Interviewer: The target is ADP-ribose pyrophosphatase from Euryarchaeota: MIKMKMRPLAVDAIVIYRDRLVFIKRKNEPYKGMLALPGGFVEEGETTEQAAIREVWEETGLKAEILKLVGVYSNPHRDPRGPVVSICYLLKAAGEHKASTDASEVILLKPAEVPMLAFDHNAMISDAEKECNLNGILSEVQEHHDPQQRRPEVP

The starting minibinder is: MRRTDVVVHIIIRDPRGKLYALEAVEDVPATEKARREARRRVTREARKMAREIKREMERKAAQ

Predicted structure:
Amino acid sequence: MIKMKMRPLAVDAIVIYRDRLVFIKRKNEPYKGMLALPGGFVEEGETTEQAAIREVWEETGLKAEILKLVGVYSNPHRDPRGPVVSICYLLKAAGEHKASTDASEVILLKPAEVPMLAFDHNAMISDAEKECNLNGILSEVQEHHDPQQRRPEVP
Amino acid sequence: MRRTDVVVHIIIRDPRGKLYALEAVEDVPATEKARREARRRVTREARKMAREIKREMERKAAQ
């Protein structure tokens, strides 16, 4: 009646940096050469929130803080490597991302520019737009970045 | 009658520190009452199973 199984656990991070979302270019299979959200398996001695923050820092050099839990992504086929469950967080980042020697690995995109991503990461962003006010948060950050360039609405 | 899955995940840490999601699933009628009752039942049974799994992991690590 109740079916149970153990599944590997990972995290993925939707990172807001200025008016953009943060991606990495995957170096290895599966999905080599495609963009993905920062993320990885949860390690010994950390919470899932700590894992999301750590993976963002390791992969992008950005220091980020959790805004919201987006959801749990448990489709058995979402990861070709095995039946990995991912917990997705929405984060906000500041600071400098990795230097130009790593520029091909870190990609900043506006939501409208986001292509087909690895895994089920497009679904994660879609859910954040619907459930977590992602686009509202992005617009708010942009306004605070340029307060002196406020333009009145043109008739 | 429409049916739906009630899914519960419990995080389990093995003695080496690796984390897993224990996934428990029950197929039930897609009504608010059935979902609510199943969530309580599935959560209870998943917690029992998680305790058993943790005891087994600890026993194997002591070998």

Where do they meet?

Designer: The binder's second strand pairs with the target's strand at K3, K5 and R7. Its first strand reaches target M6, L9 and V72, and its helix rests against target I2, M4 and M6. Every structure and change in binding here is computed, not measured.

Interviewer: Is the binder swap E23Q predicted to weaken binding?

Designer: Yes, it is. Position 23, on the second strand, keeps its backbone bond to target K5, but its salt bridge with target R7 becomes a hydrogen bond. Binder R13 also loses its bond to the backbone of target E46. Either loss could contribute.

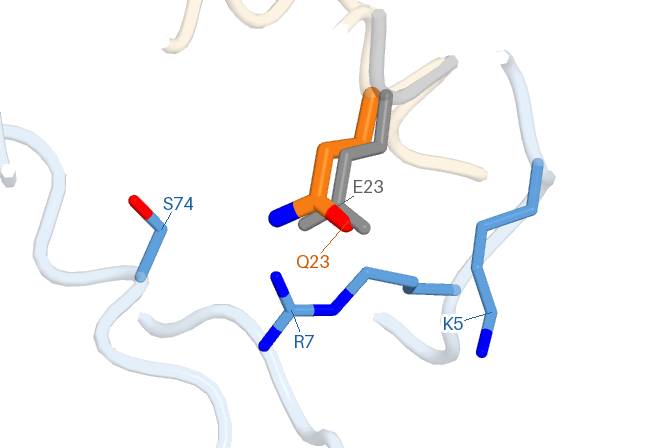
E23Q near target K5, R7 and S74, with the old binder overlaid on the new pose: old side chain gray, new orange, target blue. Dashes in these pictures mark polar contacts in a single prediction; the text follows the consensus of the predictions, so the two can differ.

Interviewer: Are I12V and E26Q together predicted to be neutral?

Designer: No, they're beneficial, and this variant becomes the running best. Position 12, on the first strand, still touches target M6, and position 26, on the second, still touches target I2. The contacts don't explain the gain.

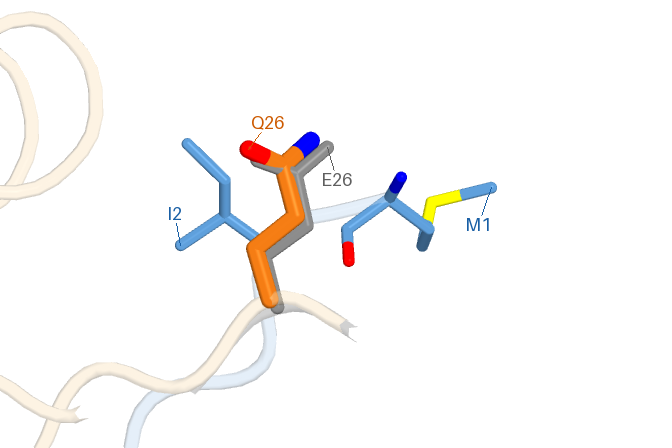
E26Q beside target M1 and I2.

Interviewer: Is the V12I variant expected to bind worse than the running best?

Designer: Yes, worse. This restores isoleucine while keeping Q26, so valine itself helps. Both touch target M6, and the smaller side chain may simply fit more comfortably.

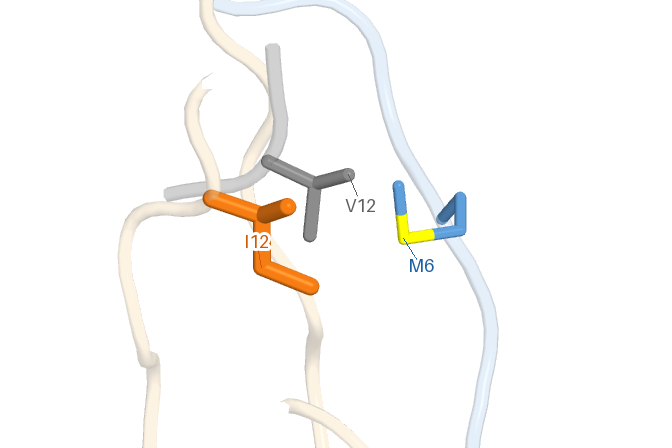
V12I beside target M6.

Interviewer: Do L19D and E45F weaken predicted binding?

Designer: Yes, they do. Binder L19, on the second strand, lies against target L9 and V42. Aspartate reaches only V42 and brings charge to a greasy patch. That may outweigh the helix's new contact from F45 to target M4, though the swaps aren't separated.

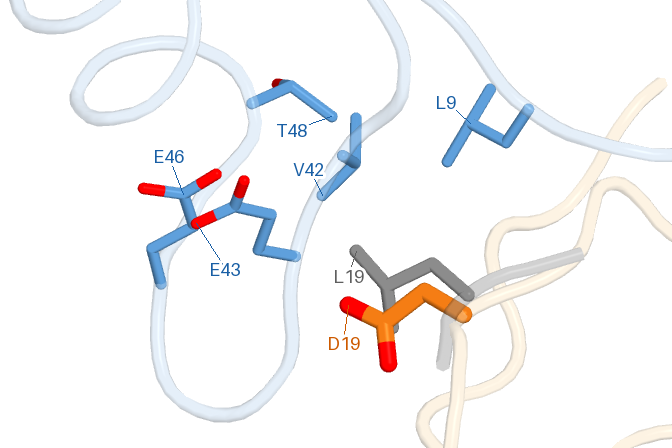
L19D among target L9, V42, E43, E46 and T48.

Interviewer: Is R16W with E23S a neutral change in the model?

Designer: Yes, about neutral. Loop position 16 only grazes target E44 either way. Serine keeps the backbone bond to target K5 but loses contact with target R7. Unless tryptophan compensates, that salt bridge is dispensable and cannot alone explain the E23Q result.

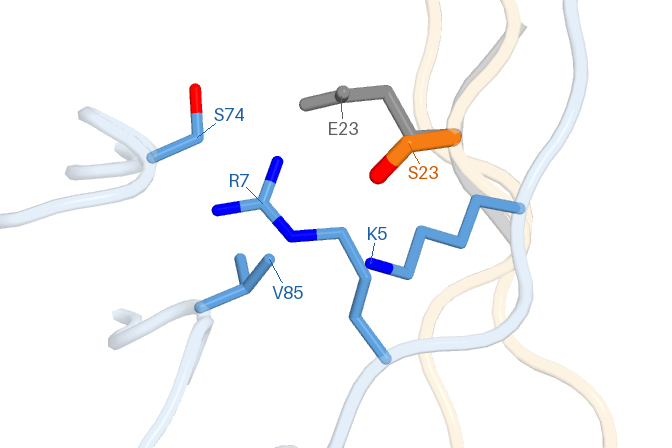
E23S near target K5, R7, S74 and V85.

Interviewer: Is the Y20W variant predicted to bind worse?

Designer: No, better, and it is the new running best. Tyrosine on the second strand lies against target M6 and R7, and tryptophan extends to P8 as well. Its broader ring probably buries more nonpolar surface.

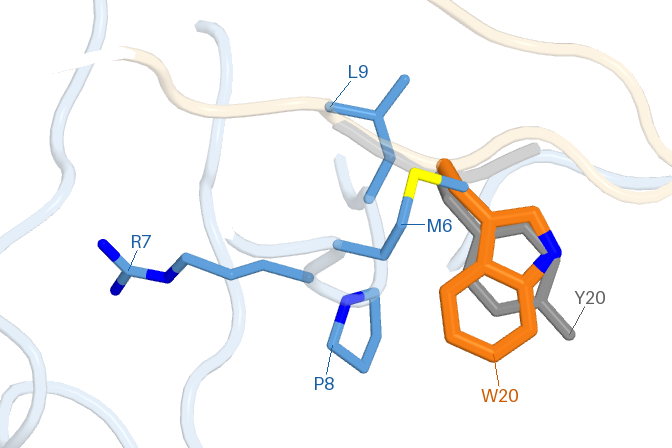
Y20W beside target M6, R7, P8 and L9.

Interviewer: Does L19G weaken modelled binding?

Designer: Yes, greatly. Glycine makes backbone hydrogen bonds with target L9 and V42, but has no side chain to fill the space between them. The lost packing and added strand flexibility probably cost more than those bonds return.

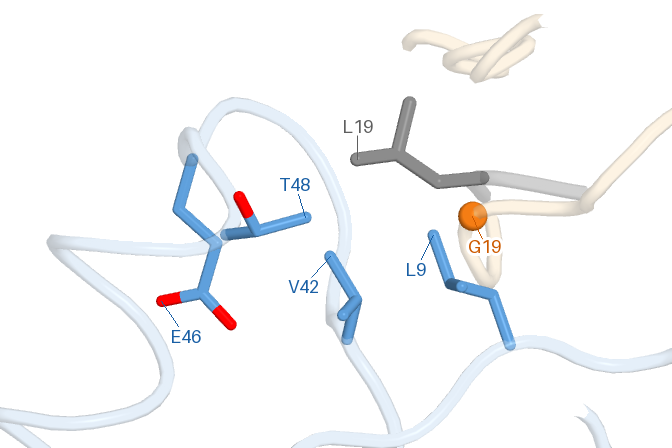
L19G among target L9, V42, E46 and T48.

Interviewer: Are L22A and Q26L computed to be neutral?

Designer: No, they're strongly detrimental. These second-strand positions still touch target M6 and I2 respectively, but binder V25 loses its backbone bond to target K3. Alanine may cover M6 too thinly, and the strand's end may loosen. Either swap could be responsible.

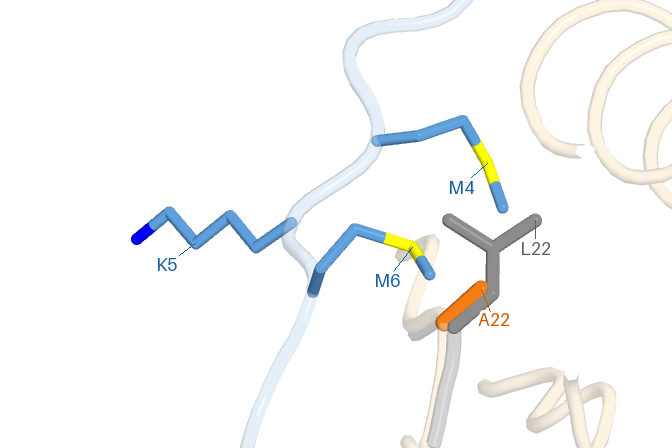
L22A beside target M4, K5 and M6.

Interviewer: Is the variant with I11L and M57F expected to bind worse?

Designer: No, better, and it becomes the running best. On the first strand, leucine keeps target L9 and also reaches I87. On the helix, M57 skims target M6, while phenylalanine makes no lasting target contact. The wider hydrophobic contact is a plausible cause, but neither swap is isolated.

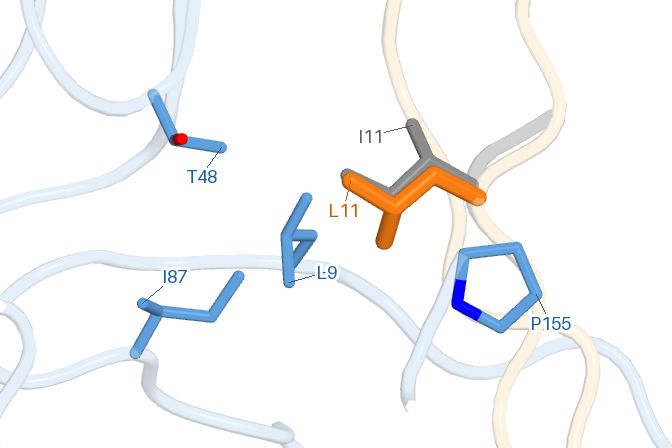
I11L among target L9, T48, I87 and P155.

Interviewer: Do G17L and E23D weaken predicted binding?

Designer: Yes, severely, and the model cannot place the binder reliably. Previously, binder G17 on the second strand bonds to target G45 backbone to backbone, and E23 engages target K5 and R7. Leucine may crowd that close approach, and aspartate is shorter and less suited to strands, but the blame can't be assigned.

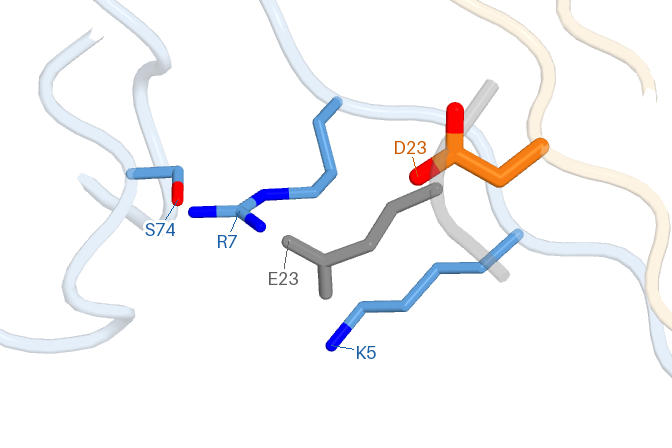
E23D near target K5, R7 and S74.

Interviewer: Is L19F neutral for predicted binding?

Designer: No, it's very detrimental. The ring touches target V42 but loses L9. Binder L11, R13 and G17 also lose their contacts with target I87, E46 and G45 respectively. Apparently a hydrophobic side chain here must also have the right shape.

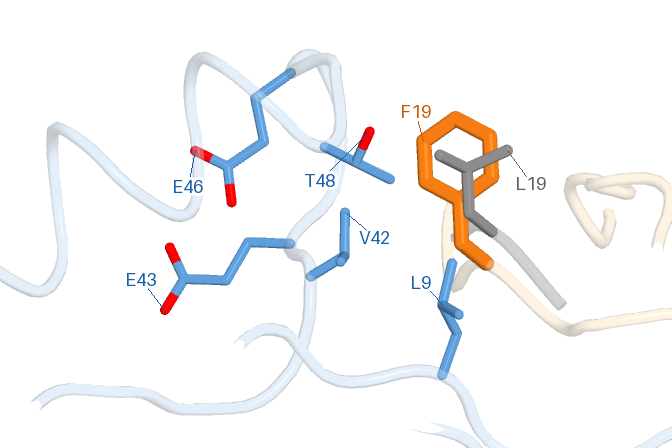
L19F among target L9, V42, E43, E46 and T48.

Interviewer: Is the R16L variant modelled as worse than the running best?

Designer: No, about equivalent, so R16 stays. Leucine, like arginine, only brushes target E44. Binder G17's bond to target G45 and binder I53's contact with target M6 disappear without evident cost.

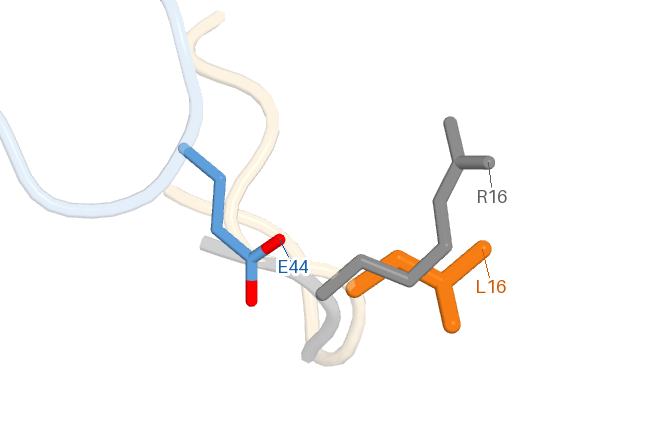
R16L near target E44.

Interviewer: Do R13K and V25S weaken computed binding?

Designer: No, it looks unaffected, and neither is kept. Lysine on the first strand loses arginine's bond to target E46, while serine on the second retains the backbone bond to target K3, which needs no particular side chain. Binder L19 shifts from target L9 to T47, and binder R16 settles against target E44, perhaps offsetting the losses.

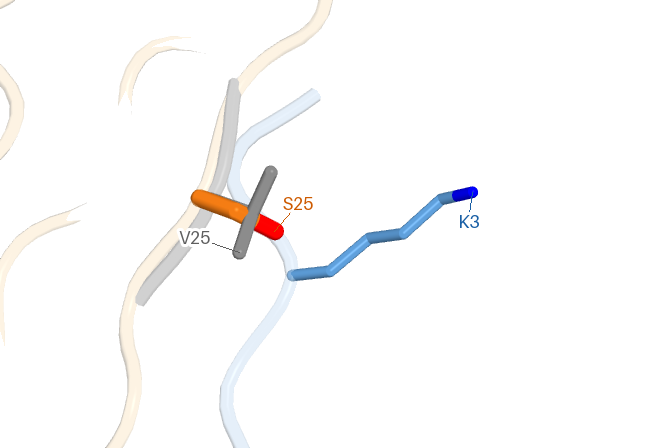
V25S beside target K3.

Interviewer: Is A24I predicted to be neutral?

Designer: No, it's highly detrimental. This second-strand position still touches target M4, but the binder's helix loses contacts from V42 to target I2 and from I53 to target M6. The extra bulk may wedge the helix away.

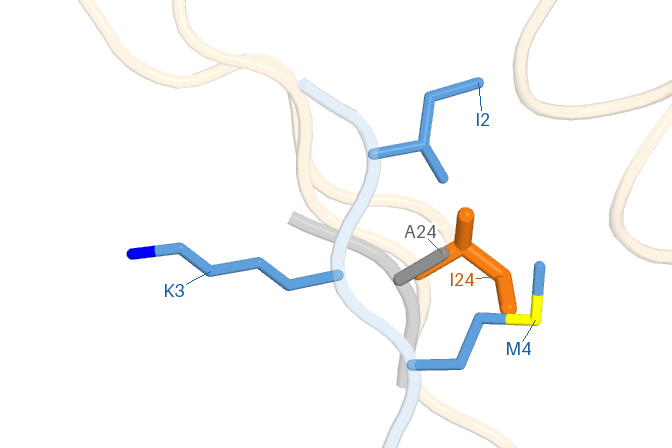
A24I beside target I2, K3 and M4.

Interviewer: Is the R16N variant expected to bind worse?

Designer: No, much the same, and it isn't carried forward. Asparagine also sits at the fringe of target E44, which suggests this loop position contributes little.

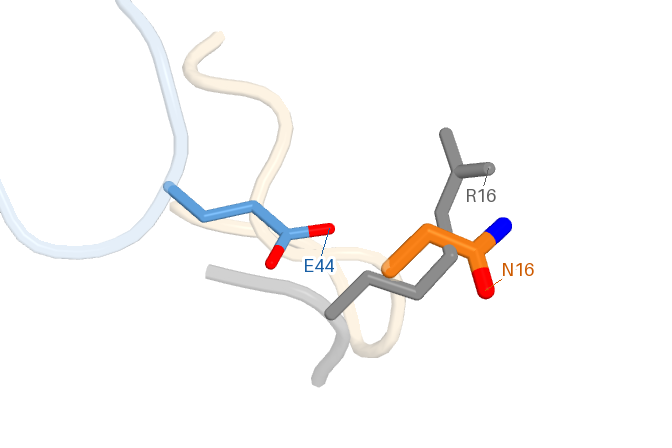
R16N near target E44.

Interviewer: Do L19Q and A24H weaken predicted binding?

Designer: Yes, greatly, and no dependable pose emerges. Glutamine puts a polar group where leucine meets target L9 and V42, and histidine adds bulk where alanine meets target M4. Either could disrupt the fit.

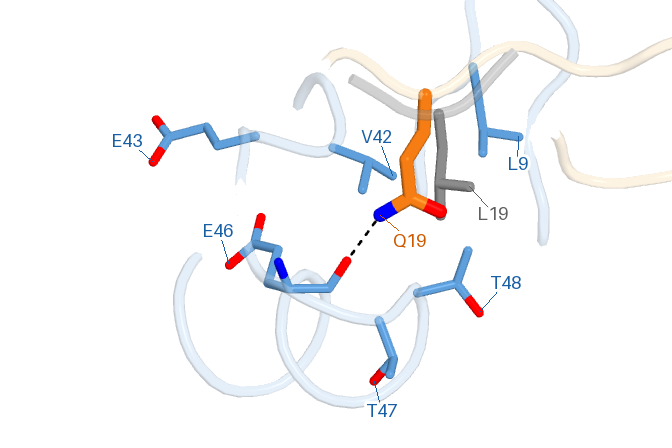
L19Q among target L9, V42, E43, E46, T47 and T48.

Interviewer: Are L19A and A24P neutral in the model?

Designer: No, they're severely detrimental, and the binder's placement is uncertain. Alanine offers little to target L9 and V42. Proline, replacing the alanine against target M4, lacks a backbone NH and tends to distort strands. Both are plausible causes.

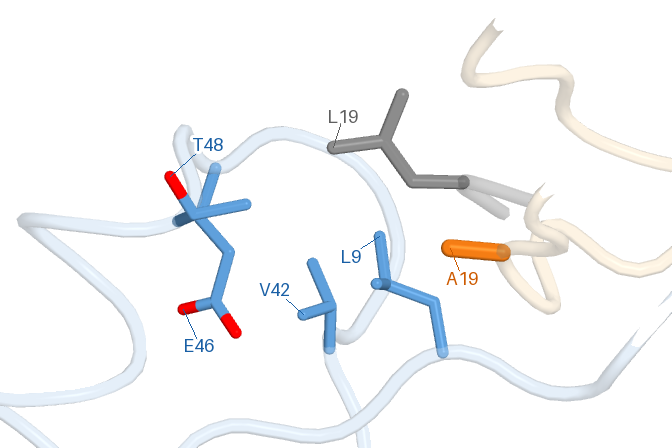
L19A among target L9, V42, E46 and T48.

Interviewer: Is the variant with L22M and I53L predicted to bind worse?

Designer: Yes, worse. Methionine on the second strand still rests on target M6, but leucine on the helix hardly reaches it. Looser packing around M6 may be the reason, though the swaps' separate effects are unknown.

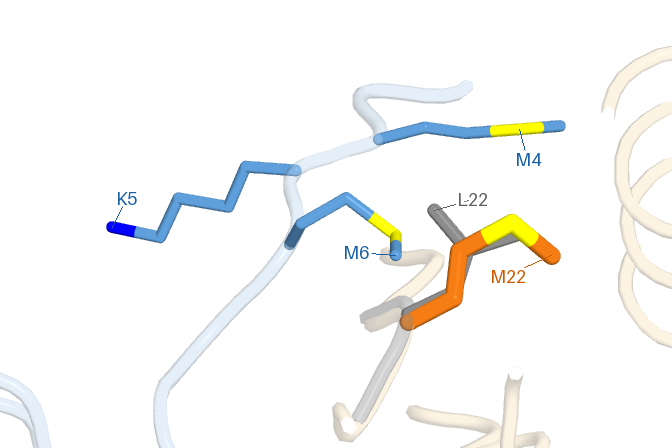
L22M beside target M4, K5 and M6.

Interviewer: Which design is best overall?

Designer: The one carrying I11L, I12V, Y20W, E26Q and M57F: MRRTDVVVHILVRDPRGKLWALEAVQDVPATEKARREARRRVTREARKMAREIKREFERKAAQ

It is predicted to bind far better than the start, with a confidently modelled interface.

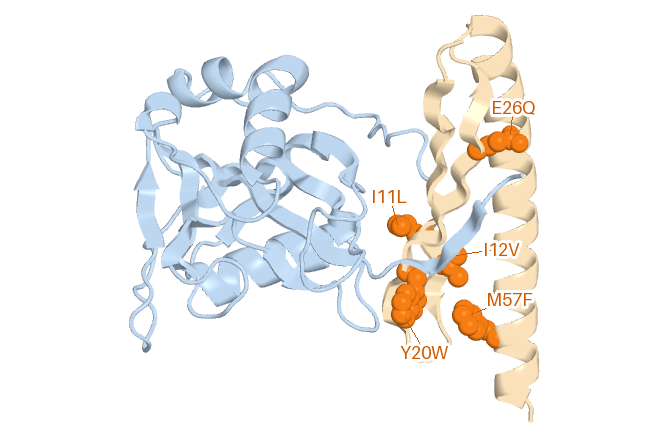
The final complex, with the target pale blue, the binder pale orange and side chains that differ from the start as orange spheres.

Interviewer: What does this target want from a binder?

Designer: The predictions favor a strand whose backbone pairs with target K3, K5 and R7 through binder positions 25, 23 and 21, surrounded by well-fitted hydrophobic side chains. They favor leucine at binder 19 against target L9 and V42, tryptophan at 20 across target M6 to P8, valine at 12 against target M6, and a small alanine at 24 against target M4. From paired swaps, they more tentatively favor L11 toward target I87, L22 and I53 around target M6, and glycine at 17.

Binder position 16 tolerates varied chemistry. Glutamate suits 23, though its salt bridge appears optional. The predictions argue against glutamine at 23, bulk or proline at 24, and tiny, polar or aromatic replacements for L19.